# An antibody Fv against ribosomal protein eL20

The binder covered a stretch of β-sheet and the neighbouring helices on large ribosomal subunit protein eL20 from the TACK group of archaea, a surface that mixes charged and hydrophobic side chains. All structures and binding effects described here, however plausible, were computed rather than measured.

Target sequence: MPEVKVFLIEGEMRMGLFKQRFSKTIKALKPEHAVEKLYSLLGSNHKLKRDQITIKRIVELEEEAVVGEAK

Starting Fv: VH: QVQLVQSGAEVKKPGASVKVSCRASGYTFKLDNFSWVRQAPGQGLEWMGWIVPLNGNRDYSQKLQGRVTMTTDTSTNTVYMELRTLQSDDTAVYYCARTHYYYDSSGGILEEQVWGQGTTVTVSS VL: DVVMTQSPLSLPVTLGQPASISCRSSQSLLDSDGNNYLNWFQQGPGQSPRRLIYKASNRDSGVPDRFSGSGSGTDFTLKISRVEAEDVGVYYCMQDFYIRYTFGGGTKVEIK

This is the structural model for those sequences.
Amino acid sequence: MPEVKVFLIEGEMRMGLFKQRFSKTIKALKPEHAVEKLYSLLGSNHKLKRDQITIKRIVELEEEAVVGEAK
Amino acid sequence: QVQLVQSGAEVKKPGASVKVSCRASGYTFKLDNFSWVRQAPGQGLEWMGWIVPLNGNRDYSQKLQGRVTMTTDTSTNTVYMELRTLQSDDTAVYYCARTHYYYDSSGGILEEQVWGQGTTVTVSS
Amino acid sequence: DVVMTQSPLSLPVTLGQPASISCRSSQSLLDSDGNNYLNWFQQGPGQSPRRLIYKASNRDSGVPDRFSGSGSGTDFTLKISRVEAEDVGVYYCMQDFYIRYTFGGGTKVEIK
């Protein structure tokens, strides 16, 4: 089973003169995939283009699960 | 243990450019946040900007906007700061700093920050 | 522009005694998540800066527990419970709440 990771991604969204901080938790196999999911999420929710989204920090959190692992 | 090793001292004339490198170790280079900070002789710290290598997101101080460019090379785990149109008051020690973020099982996001050794840039006619 | 104002500018201290440094921000650094985005740095003579405190009260890795940070909103304090000889240097506060970070002017700590 592929190992799903959880990423916390934080930054700012720019809407003209208005700026708003964001902090989102995204499940993905790789950080690049987490960023793509984040862009889709913020673009869908806020009608934002990528140049309006500035990613400031990315944190890999604990893994959600490792299916079939015995301890 | 992560170390940041910066390029060597530079002497420049007014109007020239300088590009300082900062090489990092570690598996999470792309996820880290890198800042550049400078310190003129006898002066305090001045933040210049930050960059995240994963996607190249960055921002610069208002004072330096238009004169500074920060880039990364993930194949060599290196961040760069280029400052153009140098003037004498750009004489300073230039530092890179790396912030790594990690999760604590108690639910907190913790941070660990490491600084490079500094790069002296002297601008004189 | 967020202005960070430190006091005092110079702080002579006695070894083994407590020390306290203040930092005031021109704008609130308190986020809706309950964190204050205020950092403290130490720079010894001839050395690179070192971060001591992040998010107002969290010690960075390897920072001795004699250093503590407190405060909220616009007013913050760094305390050293018992000053050691290695604590001499300049201390800076810095805000990273707004996307463009700013430092305070510094507080020079010297042994009397």

Numbering is sequential along each chain. Each candidate was built from, and compared with, the working design, meaning the best one up to that point.

## Heavy-chain CDR-H3 and CDR-H2

The first candidate, heavy-chain Y101E with light-chain F97W, was predicted to disfavor binding. The tyrosine had rested against target R57 and V59, while the phenylalanine lay against target R21 and hydrogen-bonded to it through the backbone. Glutamate might seem a good partner for R57, but it offers V59 little nonpolar surface. The candidate could not be placed reliably, and neither mutation could be blamed individually.

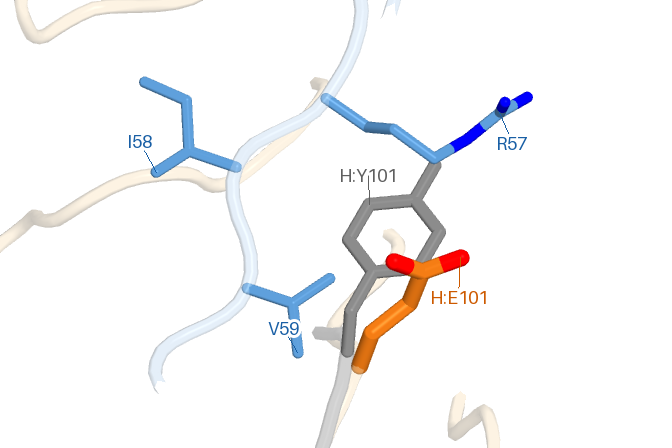
Heavy-chain Y101E laid onto the earlier pose near target R57, I58 and V59, with the old side chain gray, the new one orange and target residues blue. The close-ups each come from a single predicted structure, whose polar contacts are dashed; a bond that most other predictions lack is treated as absent in the text.

With heavy-chain N55K, predicted affinity was similar to the working design's. The asparagine's hydrogen bond to target Y39 gave way to a salt bridge with E36 and contact with V35, both on the target. Elsewhere, heavy-chain N57 left target T54, and light-chain D33 came near the like-charged target E10. Gains and losses apparently cancelled, and N55 stayed.

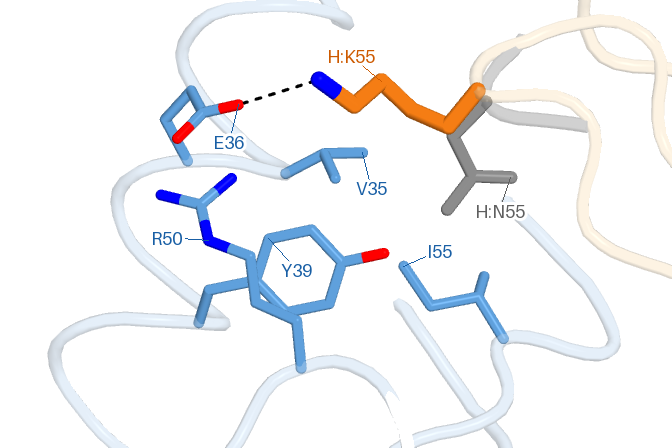
Heavy-chain N55K with target V35, E36 and Y39.

The calculations indicated that heavy-chain Y101V, on its own, disfavored complex formation. No dependable pose emerged, but valine is short and branched, and probably could not span target R57 and V59 as the ring had. Being hydrophobic was not enough here.

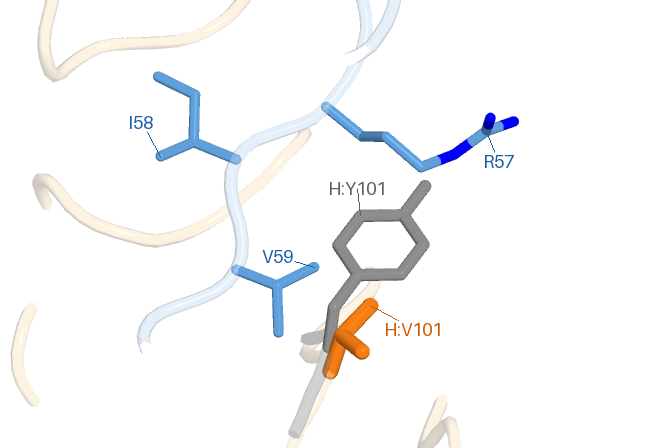
Heavy-chain Y101V laid onto the earlier pose, with target R57, I58 and V59.

## The light chain and CDR-H3 near target R21, K56 and R57

Light-chain Y37W, in CDR-L1, was dropped for weaker predicted binding. The tyrosine had only grazed target R21, and the candidate's placement was uncertain, so the contacts did not explain the result. The larger indole may have crowded its neighbours.

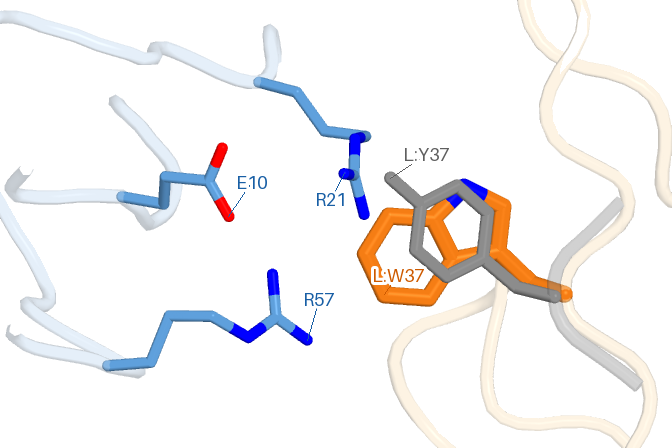
Light-chain Y37W laid onto the earlier pose, with target E10, R21 and R57.

The sequence containing light-chain D96S, in CDR-L3, was expected to bind about as tightly as before. The aspartate had made a backbone hydrogen bond to target K56, whereas serine merely brushed that residue. Neither the bond nor the negative charge seemed essential in this setting, but with nothing gained, D96 remained.

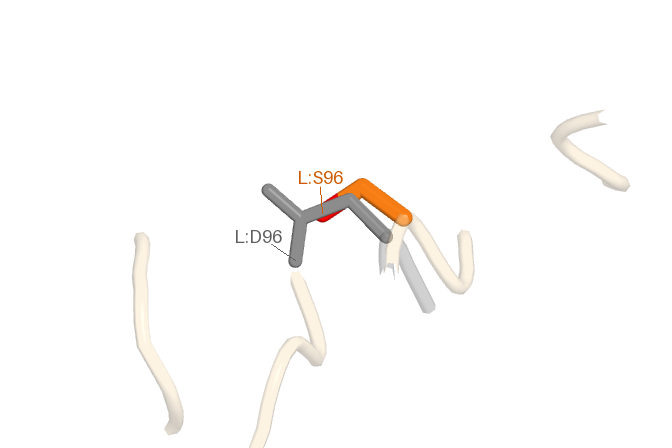
Close-up of light-chain D96S, with no target residue near enough to be drawn.

Pairing heavy-chain Y101M with light-chain F97W worked against binding in the model, and no trustworthy pose was found. Methionine is long and nonpolar but lacks the flat face that tyrosine presented to target R57 and V59. Tryptophan may also have fitted poorly against target R21, although F97W was never tested alone.

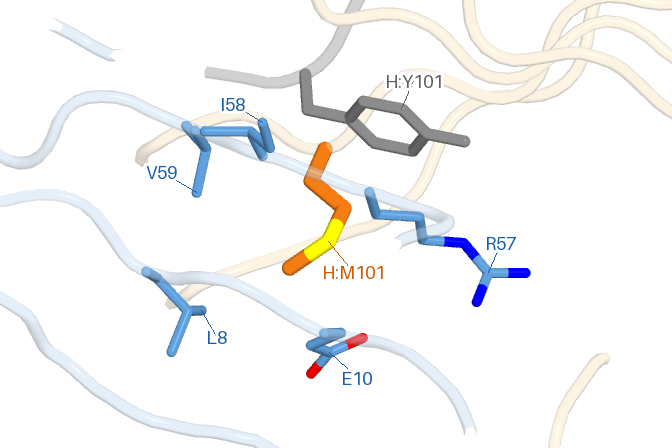
Heavy-chain Y101M with target L8, E10, R57, I58 and V59.

## Hydrophobic contacts across both chains

For heavy-chain L31I with light-chain I99K, computed affinity stayed about level, and neither was kept. The new isoleucine in CDR-H1 preserved leucine's contacts with target P31 and I58. Lysine gave up the packing against target E12 and T54 and only skimmed K19, while light-chain D96 and Y101 lost their hold on target K56. The contacts did not show why these losses cost so little.

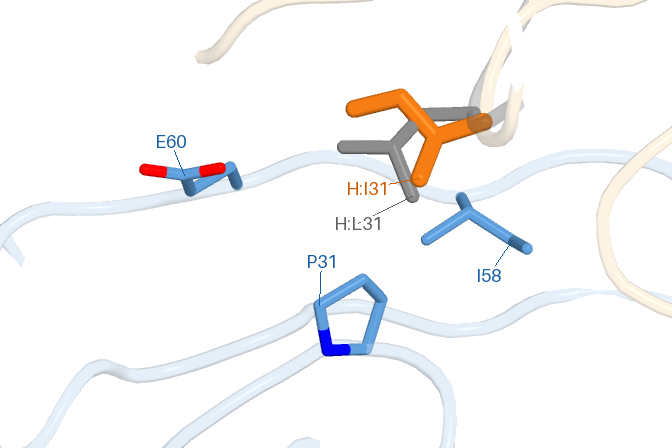
Heavy-chain L31I with target P31, I58 and E60.

Heavy-chain Y103I with light-chain I99T was calculated to be neutral toward complex formation, so the working design stood. The tyrosine had lain against target L61 and E62. Isoleucine touched L61 and V59 instead, while heavy-chain I109 lost V59, which suggested that one contact had simply replaced another. Threonine, β-branched like the isoleucine it replaced, still met target E12 and T54.

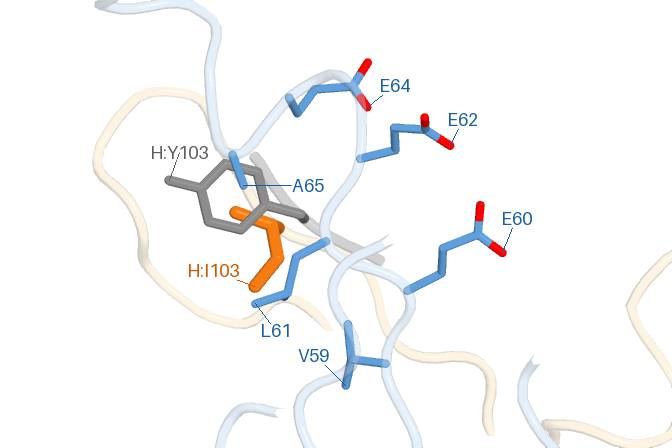
Heavy-chain Y103I with target V59, L61 and E62.

Heavy-chain L54V was a drop, predicted to bind less well. From CDR-H2, leucine had reached into a patch formed by target P31, E32, V35 and I58, where helix meets strand. The candidate had no well-defined pose, but valine is a carbon shorter and plausibly left that patch underfilled.

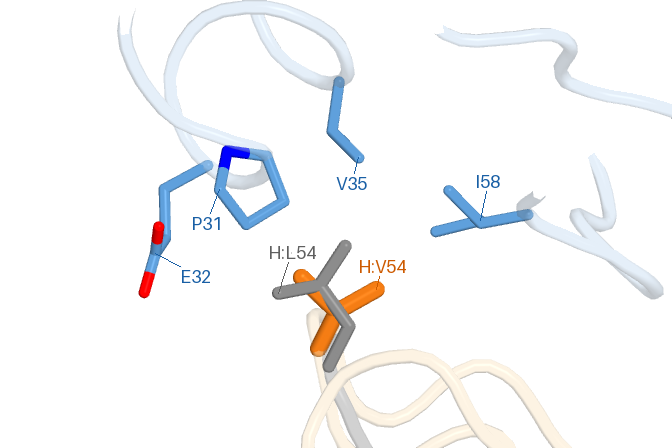
Heavy-chain L54V with target P31, E32, V35 and I58.

## CDR-L1 and the tip of CDR-H3

The sequence containing light-chain D33K bound more tightly in the prediction and became the working design. Aspartate had made no steady contact, whereas lysine hydrogen-bonded to target S23. The salt bridge from light-chain D31 to target R21 disappeared in this model, yet the balance was favorable. Reversing the charge may also have helped, since D33 had approached target E10 in the N55K candidate.

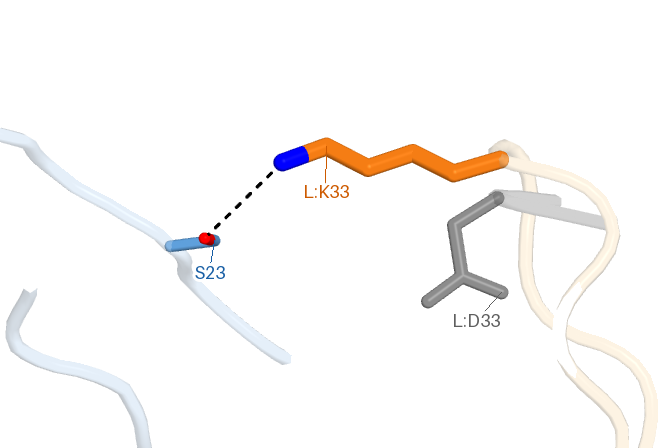
Light-chain D33K with target S23.

Heavy-chain Y103S was predicted to favor binding and was carried forward with D33K. In the working design, the tyrosine had leaned on target L61 and A65. Serine kept L61 and added a hydrogen bond to the backbone of target E62. Since isoleucine had brought no gain in its paired candidate, this loop seemed to reward a small polar group more than bulk.

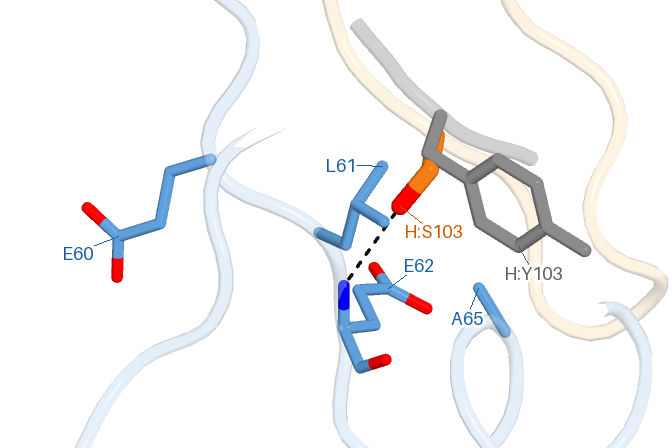
Heavy-chain Y103S with target E60, L61, E62 and A65.

With heavy-chain D104V and light-chain K33Q, predicted affinity was far lower, and both were discarded. The aspartate had been in marginal contact with target E62, and valine was just as marginal against A65. The lysine had lightly touched target L8, S23 and E69, while glutamine found no lasting partner. Light-chain Y37 also lost its packing with target R57, and light-chain D96 its salt bridge to that arginine. Removing the positive charge may have mattered, but an effect of valine on the CDR-H3 loop could not be excluded.

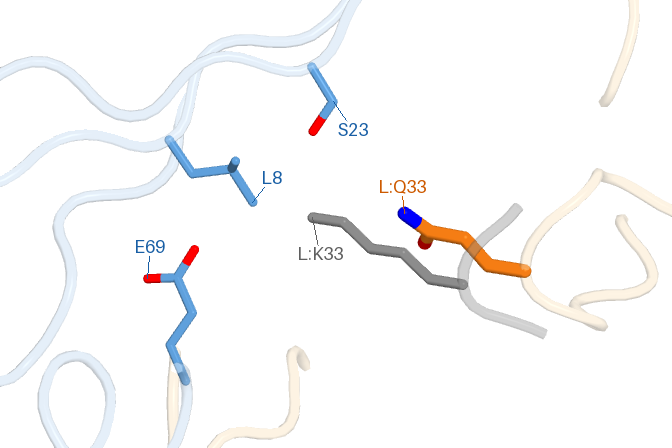
Light-chain K33Q with target L8, S23 and E69.

## Along the target strand from T54 to V59

Modelling indicated that heavy-chain N57Y disfavored the complex, and it was rejected. Asparagine had sat against target T54 and I55 and hydrogen-bonded to the I55 backbone. Tyrosine still touched I55 but lost that bond, instead lying against target Y39 and hydrogen-bonding to it. Heavy-chain N55 lost its own bond to Y39, and both heavy-chain V52 and light-chain Y98 disengaged from target K56. The ring probably won its new contacts at its neighbours' expense.

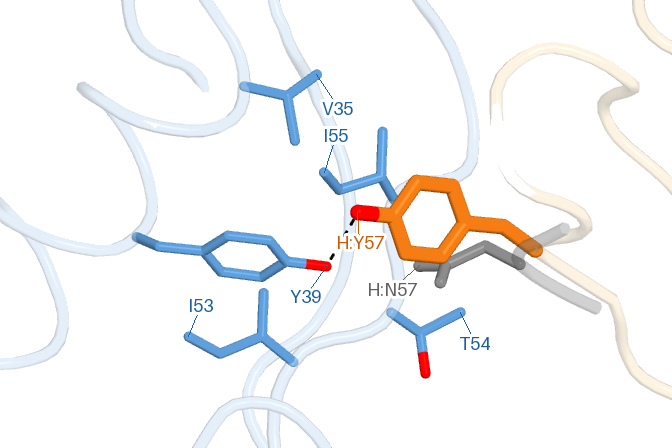
Heavy-chain N57Y with target Y39, T54 and I55.

Heavy-chain N57S with light-chain Y98G was a keeper, with better predicted binding, and both entered the working design. Unlike tyrosine, serine preserved the hydrogen bond to the target I55 backbone, and it stayed against that residue. Glycine retained Y98's backbone hydrogen bond to target K56, which needed no ring.

Heavy-chain V52 again lost K56, and light-chain Y37 and D96 again lost target R57, so those losses alone were unlikely to explain the earlier setbacks. Smaller side chains may have eased the fit, but the contacts showed no clear gain, and the credit could not be divided between the mutations.

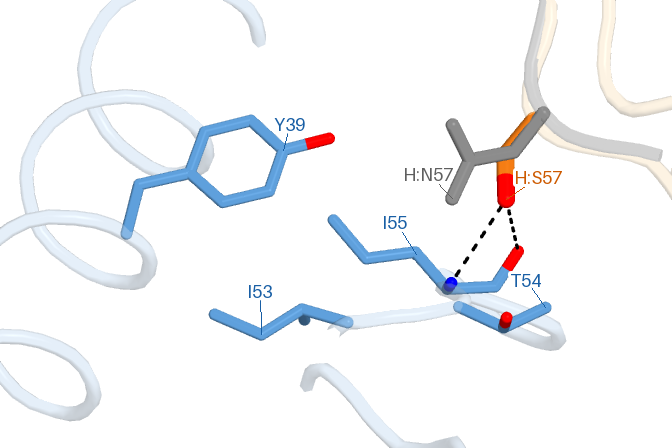
Heavy-chain N57S with target Y39, T54 and I55.

The sequence containing heavy-chain Y101Q and light-chain D96K was predicted to bind far more loosely and was set aside. It gave no reliable pose. Glutamine removed the ring from target R57 and V59, while lysine put a positive charge where aspartate had made a backbone bond to target K56, with R57 nearby. Lost packing and repulsion may both have contributed.

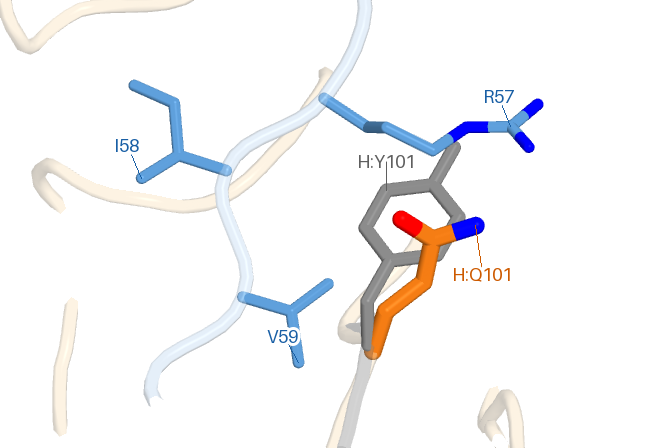
Heavy-chain Y101Q laid onto the earlier pose, with target R57, I58 and V59.

## The whole interface

The best design carried heavy-chain N57S and Y103S with light-chain D33K and Y98G. Its predicted binding was far better than the start's, with moderate confidence in the interface. In this model, light-chain K33 formed a salt bridge with target E10 while bonding to S23, and the bridge from light-chain D31 to target R21 was present again.

Final Fv: VH: QVQLVQSGAEVKKPGASVKVSCRASGYTFKLDNFSWVRQAPGQGLEWMGWIVPLNGSRDYSQKLQGRVTMTTDTSTNTVYMELRTLQSDDTAVYYCARTHYYSDSSGGILEEQVWGQGTTVTVSS VL: DVVMTQSPLSLPVTLGQPASISCRSSQSLLDSKGNNYLNWFQQGPGQSPRRLIYKASNRDSGVPDRFSGSGSGTDFTLKISRVEAEDVGVYYCMQDFGIRYTFGGGTKVEIK

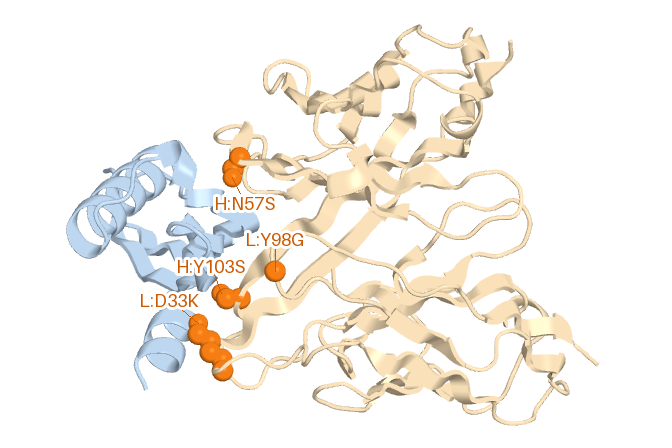
The final complex, with the target pale blue, the binder pale orange and side chains that differ from the start as orange spheres.

The predictions favored a binder that gripped the target's T54–V59 strand. Heavy-chain Y101 supplied an aromatic face over R57 and V59, and every candidate replacing it fared worse, although only valine was tested alone. Heavy-chain L54 gave the reach needed at target P31 and I58. Heavy-chain W50 and N33 and light-chain CDR-L3 converged on target K56, though the heavy-chain pair was never varied.

Around that core, the models favored small polar side chains that hydrogen-bonded to the target backbone, at heavy-chain 57 and 103, and a lysine at light-chain 33 facing target E10 and S23. Glycine sufficed at light-chain 98, and heavy-chain 31 and 55 and light-chain 99 appeared tolerant. The predictions argued against shortening heavy-chain L54, putting a ring at heavy-chain 57 or enlarging light-chain Y37. On evidence from paired mutations only, they also cautioned against light-chain F97W, D96K and K33Q and heavy-chain D104V.